A tyrosine on a surface loop, with acidic side chains nearby, marks this binding site on a SnoaL-like domain-containing protein from Gammaproteobacteria. The binder is a nanobody. Its complexes are modeled rather than measured, so read every effect on binding as a prediction.

Target sequence, possibly one domain of the protein: MDIEFAKNFSEEWIAAWNCHDIEQIISHYAAELEFTSPLIVARYADPDGTIYSREKLREYFLIGLTNNPALVFKLKQLLLGVNSLTLYYQNARGGETAECFEFNQNNKVIRSVSCYSF

Starting nanobody: EVQLVESGGGLVQAGGSLRLSCAASGSISRVLASRWYRQAPGKQRELVASISRRGRIKYVDSVKGRFTISRDNAENTLYLQMNSLKPEDTAVYYCWDLRKGDSEKKYWGQGTQVTVSS

Structure prediction before any mutation:
């Protein structure tokens, strides 16, 4: 993983969320992707817990922003992997999230997994 | 539009095996994910297995190690290999596709009966 890209991505992604800029948030993602979260399982009663398109992911993220108008993420660590990275950050509810991202050749997210403290 | 047709169901003794197929036809659009569901008499339809376009697989706990989902994209066919069958696996099995043409749409097959005798 290119360290300079990883640093820039982490800063831009966190800033986009903290500005509540849905268009900037979603711009990081490929049109087709796999985004998995236990919150998707809970919200939709869907044990697959996965969203497969940028259009549906935008709808999902927008609900999160609308329901949390004071949302602020605080990055704690950037962890590098193979064509991947993980952001470990304080989420909007006082807990932590580890968000894993995998990228395509155009540096767009094609796979993401969200893991939560409780 | 896409039509899904299941086949390969039938009556089998406990401990036996069956292979289900789900053939897609019509105006074939790109698949994002495919699933098998089942519905036993008097029960709600439940997820059995899921496979994404990128090959990520999930199983419900009760079938892990016994069932294998796979997909042949060239033949537009989804498979479920069912080994070590138990009477509690008796159900109508349905295939399900999430596909992207102009928009994202869900498609259901008609179902195939699987009956496992003790």
């Amino acid at each position: 993983m290119d360290i300079e890209f990883a640093k820039n991505f982490s800063e831009e992604w966190i800033a986009a969320w903290n500005c509540h800029d849905i268009e900037q948030i979603i711009s990081h993602y490929a049109a087709e992707l796999e985004f998995t979260s236990p919150l998707i399982v809970a919200r939709y009663a869907d044990p697959d817990g996965t969203i497969y398109s940028r259009e549906k992911l935008r709808e999902y993220f927008l609900i999160g922003l609308t329901n949390n108008p004071a949302l602020v993420f605080k990055l704690k660590q950037l962890l590098l992997g193979v064509n991947s990275l993980t952001l470990y950050y304080q989420n909007a509810r006082g807990g932590e999230t580890a968000e894993c991202f995998e990228f395509n050749q155009n540096n767009k997210v094609i796979r993401s997994v969200s893991c939560y403290s409780f | 539009e896409v039509q899904l047709v299941e086949s390969g169901g039938g009556l089998v003794q406990a401990g036996g095996s069956l292979r289900l197929s789900c053939a897609a036809s019509g105006s074939i659009s790109r698949v994002l994910a495919s699933r098998w569901y089942r519905q036993a008499p008097g029960k709600q339809r439940e997820l059995v297995a899921s496979i994404s376009r990128r090959g990520r697989i999930k199983y419900v706990d009760s079938v892990k190690g016994r069932f294998t989902i796979s997909r042949d994209n060239a033949e537009n066919t989804l498979y479920l290999q069912m080994n070590s069958l138990k009477p509690e696996d008796t159900a109508v099995y349905y295939c399900w596709d999430l596909r992207k043409g102009d928009s994202e749409k869900k498609y259901w097959g008609q179902g195939t009966q699987v009956t496992v005798s003790s």

Residues are numbered sequentially along each chain, without antibody conventions. The tyrosine is target Tyr52, approached by the binder's CDR1 and CDR3, while CDR2 lies along target Glu32, Glu34 and Asp48. Each trial mutates the binder and is compared with the incumbent, the best design so far, beginning with the starting nanobody.

Q: How do Arg30Met in CDR1 and Arg56Lys in CDR2 fare together?

A: The pair is disfavored by the calculation. Arg30 forms a salt bridge with target Glu32, and Arg56 rests against target Arg111 despite their like charges. The variant has no reliable placement on the target. Methionine cannot keep the salt bridge, but either mutation could be responsible.

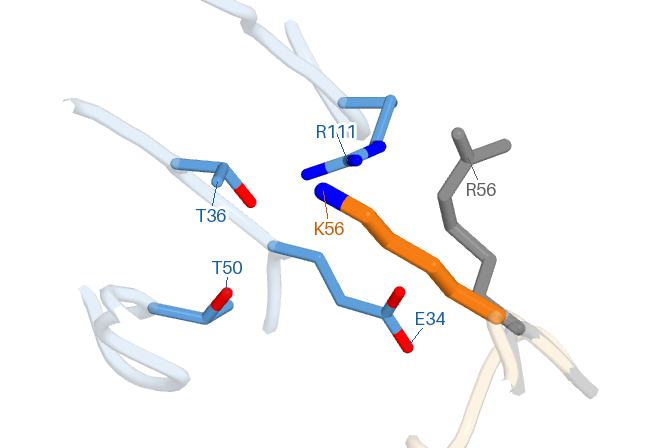
Arg56Lys, with the variant laid onto the earlier design's pose, shows the old side chain in gray, the new in orange, and target Glu34, Thr36, Thr50 and Arg111 in blue. These views use one predicted model apiece and draw its polar contacts as dashes; only those that persist from model to model count as bonds in the text.

Q: What does Leu98Ile do in CDR3?

A: Predicted affinity decreases. Leu98 lies against target Tyr52, and with isoleucine the binding geometry becomes uncertain. Both are hydrophobic and equal in size, so branching nearer the backbone may spoil the fit against the ring.

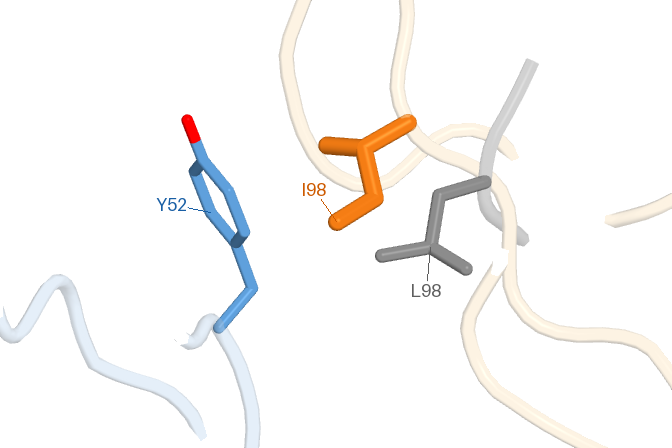
Leu98Ile is shown beside target Tyr52.

Q: What follows from Arg53Pro in CDR2?

A: It is computed to be unfavorable. Arg53 makes a salt bridge with target Glu32, whereas the proline variant yields no dependable complex. Proline removes the charge and restricts the backbone, and either could matter.

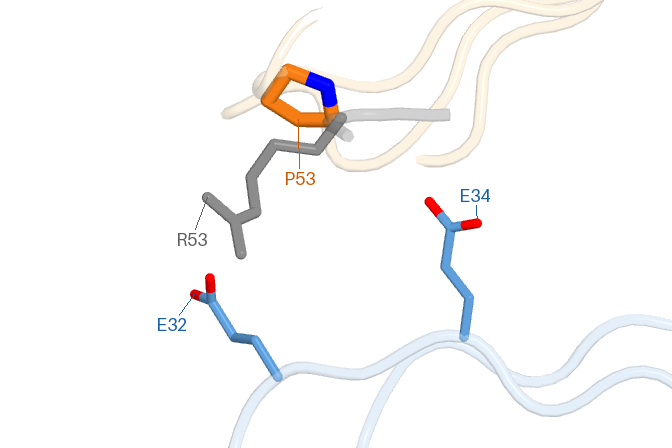
Arg53Pro is shown with target Glu32 and Glu34.

Q: And Arg53Lys at the same position?

A: The calculation favors it, and it joins the incumbent. Lysine keeps arginine's salt bridge with target Glu32. The unchanged contact does not explain the gain, though a slimmer cation may fit more easily.

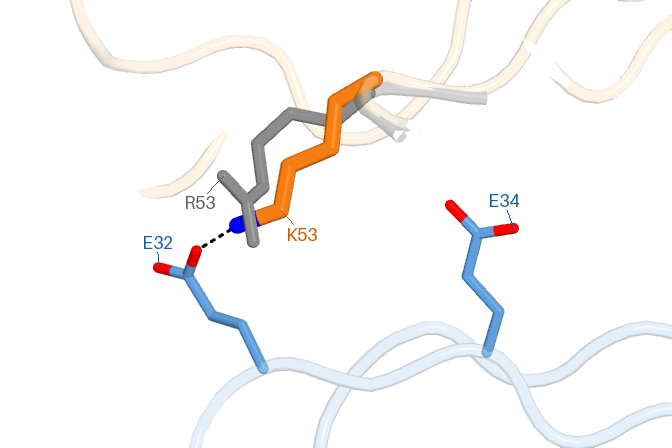
Arg53Lys is shown with target Glu32 and Glu34.

Q: What happens with Arg54Tyr, next along CDR2?

A: Predicted affinity decreases sharply. Arg54 hydrogen-bonds through the backbone to target Glu34 and leans on that residue and target Ile110. With tyrosine, no convincing arrangement emerges. A broad, rigid ring may fit poorly against these strand residues.

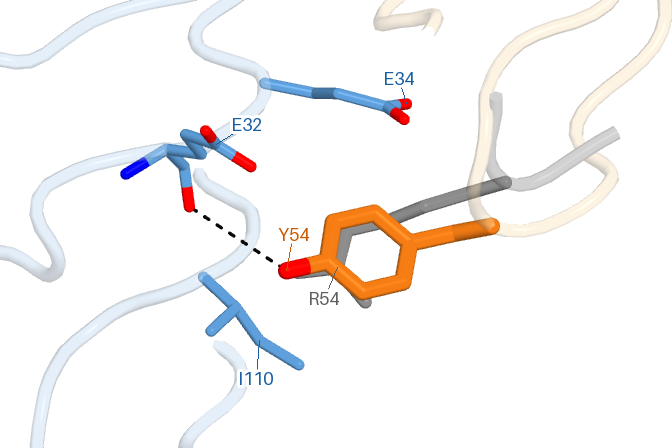
Arg54Tyr is shown near target Glu32, Glu34 and Ile110.

Q: How does Leu32Phe in CDR1 compare?

A: This mutation is disfavored by the calculation. Binder Leu32 touches both Glu32 and Tyr52 of the target, while the phenylalanine variant cannot be placed with confidence. The space they offer may suit leucine's shape better than a larger, flat ring.

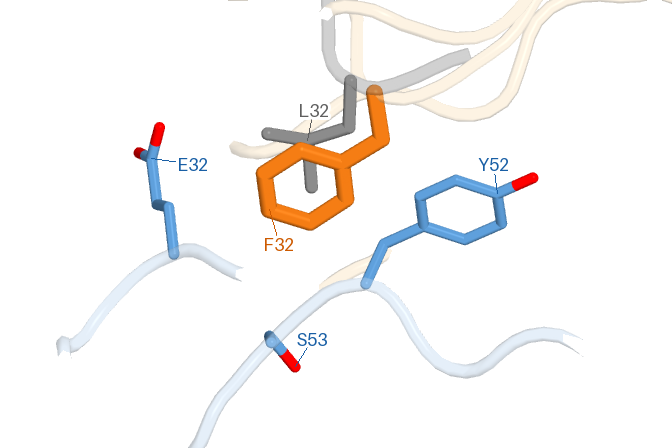
Leu32Phe is shown among target Glu32, Tyr52 and Ser53.

Q: What is the effect of Lys53Tyr in CDR2?

A: It is computed to be strongly unfavorable. Neutral tyrosine cannot reproduce the salt bridge from Lys53 to target Glu32, and the binding mode is left unresolved. Together with the proline result, this suggests that position 53 needs a positive charge.

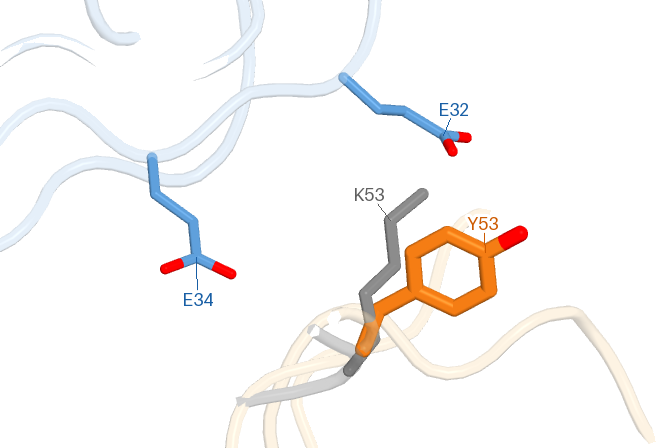
Lys53Tyr is shown with target Glu32 and Glu34.

Q: What comes of pairing Leu32Ile in CDR1 with Ser50Arg in CDR2?

A: The calculation strongly disfavors the combination. In the incumbent, Leu32 meets target Glu32 and Tyr52, and Ser50 hydrogen-bonds to target Asp48. The variant has no trustworthy model. Arginine could in principle pair with the aspartate, but it is much longer than serine, and this trial cannot separate its effect from isoleucine's.

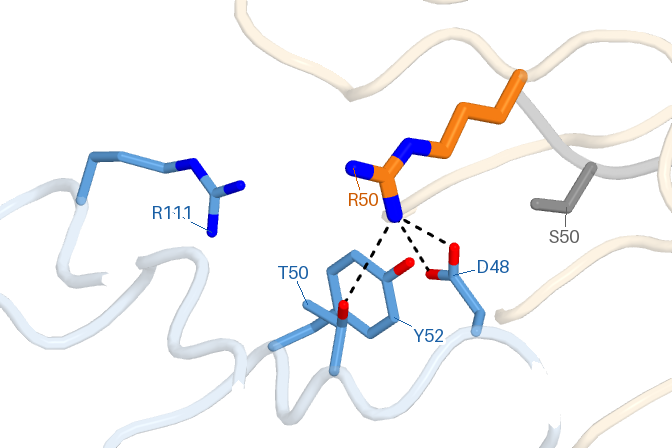
Ser50Arg is shown near target Asp48, Thr50, Tyr52 and Arg111.

Q: What about Ser50Leu alone?

A: Predicted affinity increases, and Leu50 is carried forward. Serine's hydrogen bond to target Asp48 gives way to close packing against the same residue. Elsewhere, binder Lys53 gains a backbone hydrogen bond to target Glu34 and Arg54 a salt bridge to target Glu102, while framework Leu47 loses touch with target Pro47. Leucine may fill the space better and shift how CDR2 sits.

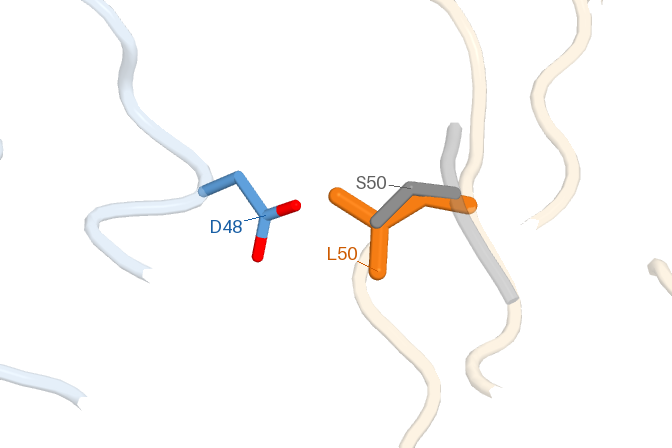
Ser50Leu is shown beside target Asp48.

Q: How does Leu32Ile fare by itself on this incumbent?

A: It is strongly disfavored by the calculation. Isoleucine still reaches target Tyr52 but lacks leucine's contact with target Glu32. The recently gained bonds from Lys53 to target Glu34 and from Arg54 to target Glu102 disappear, although Leu47 returns to target Pro47. Leucine's branch, farther from the backbone, seems to let it span both partners. Isoleucine could therefore account for the earlier paired result, leaving Ser50Arg's own effect unknown.

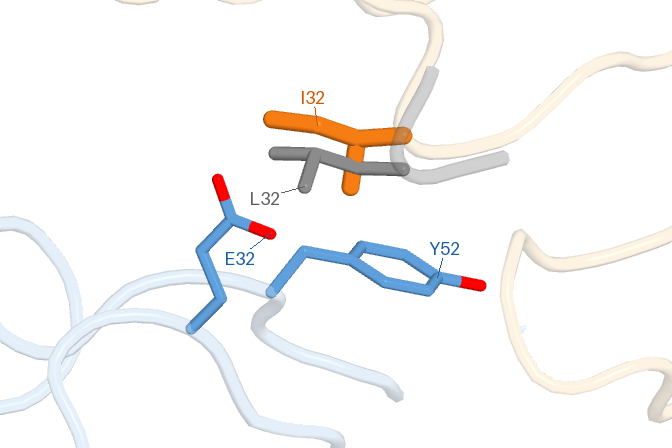
Leu32Ile is shown with target Glu32 and Tyr52.

Q: What does Glu104Val do in CDR3?

A: A large decrease in affinity is predicted. Glu104 hydrogen-bonds to target Ser53, and the valine variant finds no well-defined position. Valine is shorter and its side chain cannot accept that bond, which plausibly loosens this edge of the interface.

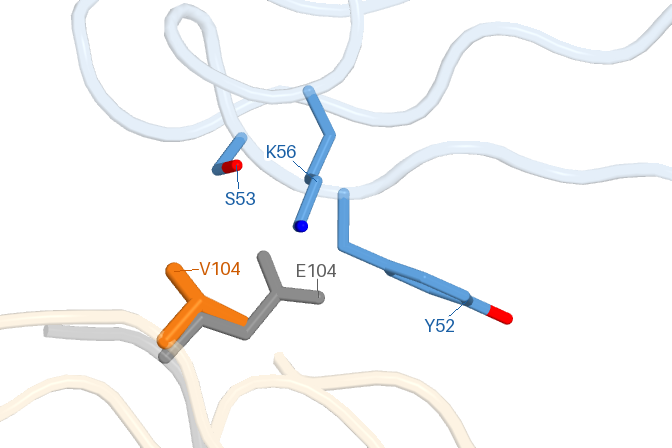
Glu104Val is shown near target Tyr52, Ser53 and Lys56.

Q: How do Lys58Tyr in CDR2 and Ser103Arg in CDR3 perform together?

A: The pair is computed to be favorable, and both enter the incumbent. Lys58 hydrogen-bonds to the backbone of target Pro47, whereas Tyr58 rests against that proline, a common pairing for an aromatic ring. Binder Leu47 also regains target Pro47, and binder Ser52 now touches target Tyr52. Neither serine nor arginine at position 103 holds a consistent target contact. The visible changes cluster around CDR2, but neither mutation is tested alone, so neither can take the credit.

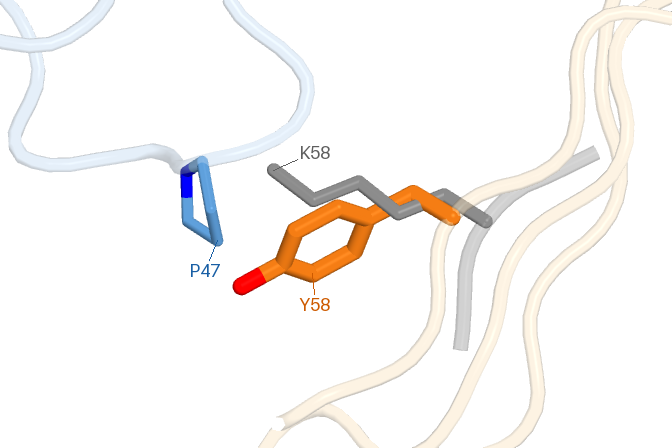
Lys58Tyr is shown beside target Pro47.

Q: What results from Leu32Val in CDR1?

A: Predicted affinity decreases steeply. Valine keeps leucine's contact with target Tyr52 but loses target Glu32. Binder Ser52 also parts from target Tyr52, and Glu104 loses its hydrogen bond to target Ser53. As with isoleucine, touching the tyrosine alone appears insufficient to seat the surrounding loops.

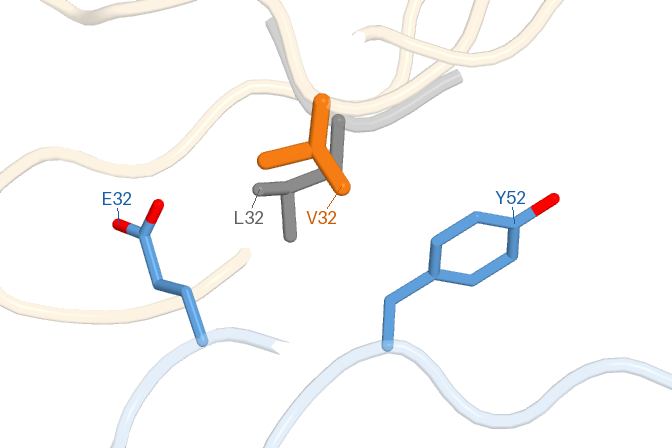
Leu32Val is shown with target Glu32 and Tyr52.

Q: How does Arg56Leu in CDR2 turn out?

A: The calculation strongly disfavors it. In this incumbent, Arg56 forms a salt bridge with target Asp48, hydrogen-bonds to target Thr50 and Tyr52, and lies against that threonine. Leucine can make none of the polar bonds, and the complex becomes uncertain. Those bonds apparently outweigh any repulsion from nearby target Arg111. The earlier lysine variant, though confounded by a second mutation, is consistent with a need for arginine's reach and multiple donors.

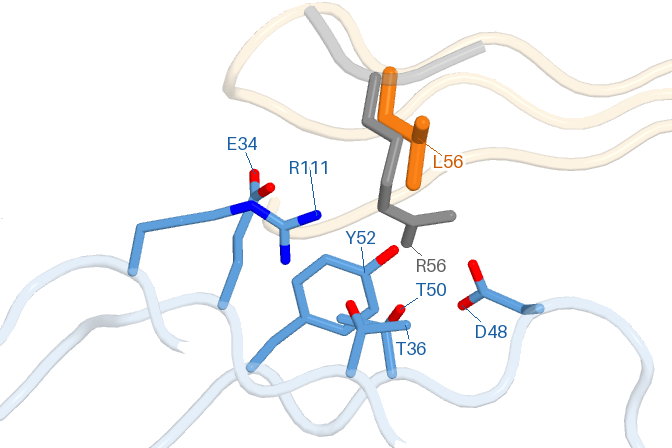
Arg56Leu is shown among target Glu34, Thr36, Asp48, Thr50, Tyr52 and Arg111.

Q: What happens when Arg30Glu in CDR1 accompanies Glu104Gly in CDR3?

A: Together they are computed to be highly unfavorable. Arg30's salt bridge with target Glu32 is lost, as are Glu104's hydrogen bond to target Ser53 and its contact with target Lys56. Neither replacement engages the target consistently, and binder Arg56 stops packing against target Thr50. An acid near an acid and a missing side chain are both plausible costs, but their shares are unknown.

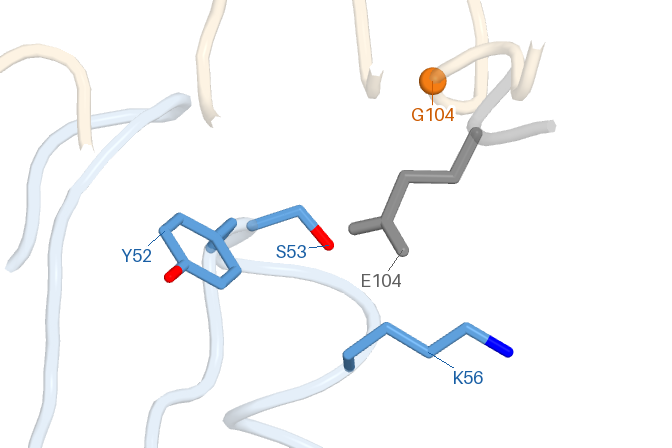
Glu104Gly is shown near target Tyr52, Ser53 and Lys56.

Q: What does Leu32Pro do in CDR1?

A: Predicted affinity decreases greatly. Leucine spans target Glu32 and Tyr52, while the proline variant has no credible placement. Proline lacks the reach and may also distort the loop. With the other substitutions here, it points to a close shape requirement.

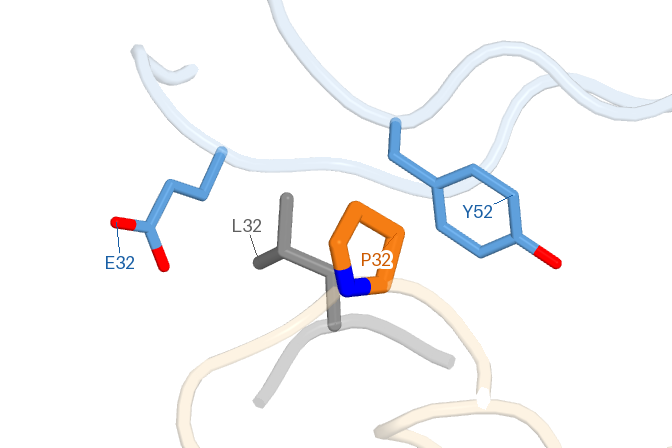
Leu32Pro, with the variant laid onto the earlier design's pose, is shown near target Glu32 and Tyr52.

Q: What is the outcome of Ser52Val in CDR2?

A: It is heavily disfavored by the calculation. Binder Ser52 hydrogen-bonds to target Glu34 and touches target Tyr52. With valine, the model settles on no clear arrangement. Valine probably crowds the spot while leaving the carboxylate without its hydroxyl partner.

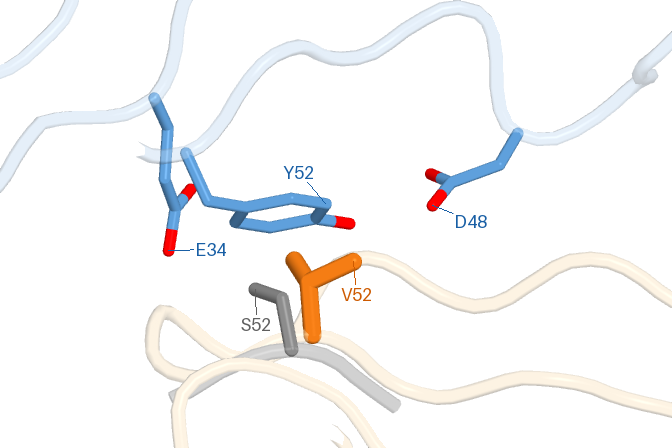
Ser52Val is shown near target Glu34, Asp48 and Tyr52.

Q: How does Arg54Leu in CDR2 fare?

A: It is computed to be favorable and becomes the incumbent. Leucine preserves the backbone hydrogen bond and packing with target Glu34, and exchanges contact with target Ile110 for target Arg111. A positive charge thus seems unnecessary here, and removing one near target Arg111 may help. Since tyrosine is also neutral yet disfavored, a compact aliphatic shape probably matters too.

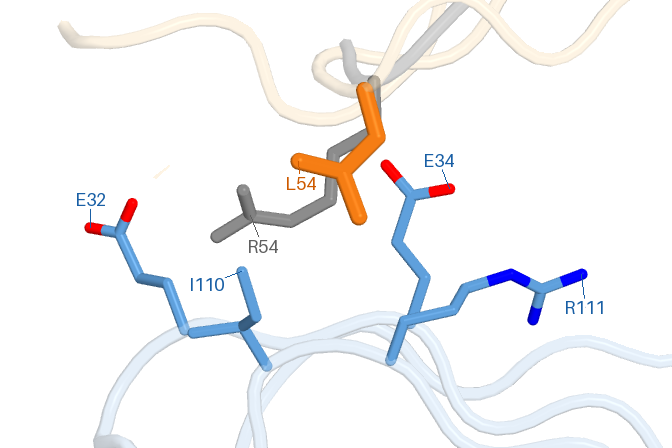
Arg54Leu is shown among target Glu32, Glu34, Ile110 and Arg111.

The best design overall carries Ser50Leu, Arg53Lys, Arg54Leu, Lys58Tyr and Ser103Arg. The calculation favors it strongly over the starting nanobody and models its interface with confidence.

Final sequence: EVQLVESGGGLVQAGGSLRLSCAASGSISRVLASRWYRQAPGKQRELVALISKLGRIYYVDSVKGRFTISRDNAENTLYLQMNSLKPEDTAVYYCWDLRKGDREKKYWGQGTQVTVSS

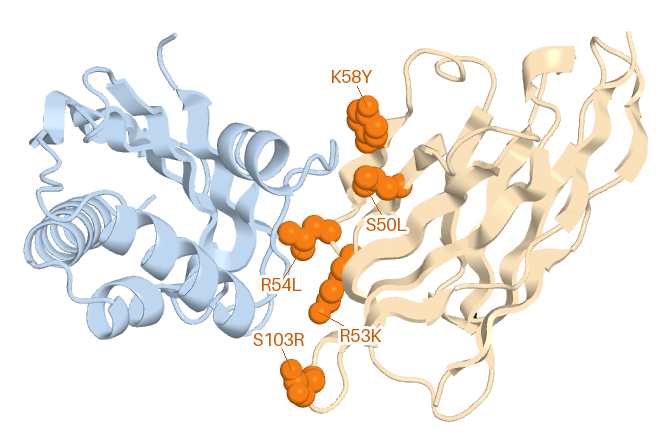
The whole final complex shows the target in pale blue, the binder in pale orange and the side chains that differ from the start as orange spheres.

For this target, the predictions favor cations and hydrogen-bond donors facing the acidic residues. Binder Arg30 and Lys53 pair with target Glu32, and binder Ser52 bonds to target Glu34. Binder Arg56 ends up linking target Glu34, Asp48, Thr50 and Tyr52. Binder Arg35, never varied, pairs with target Asp46 and Asp48. At the CDR3 edge, the predictions favor Glu104 reaching target Ser53 and Lys56.

Around target Tyr52, they favor leucine at binder positions 32 and 98, with position 32 also reaching target Glu32. Leucine is likewise favored at position 50, against target Asp48, and at position 54, against target Glu34 and Arg111. Binder Tyr58 joins Leu47 at target Pro47, though its support comes only in combination with Arg103.

The predictions argue against reshaping the leucines beside the tyrosine, even to isoleucine, and against aromatic rings at binder positions 32, 53 and 54. They also disfavor proline at 32 or 53 and the aliphatic replacements tried at 52, 56 and 104, where polar bonds appear to carry the interface.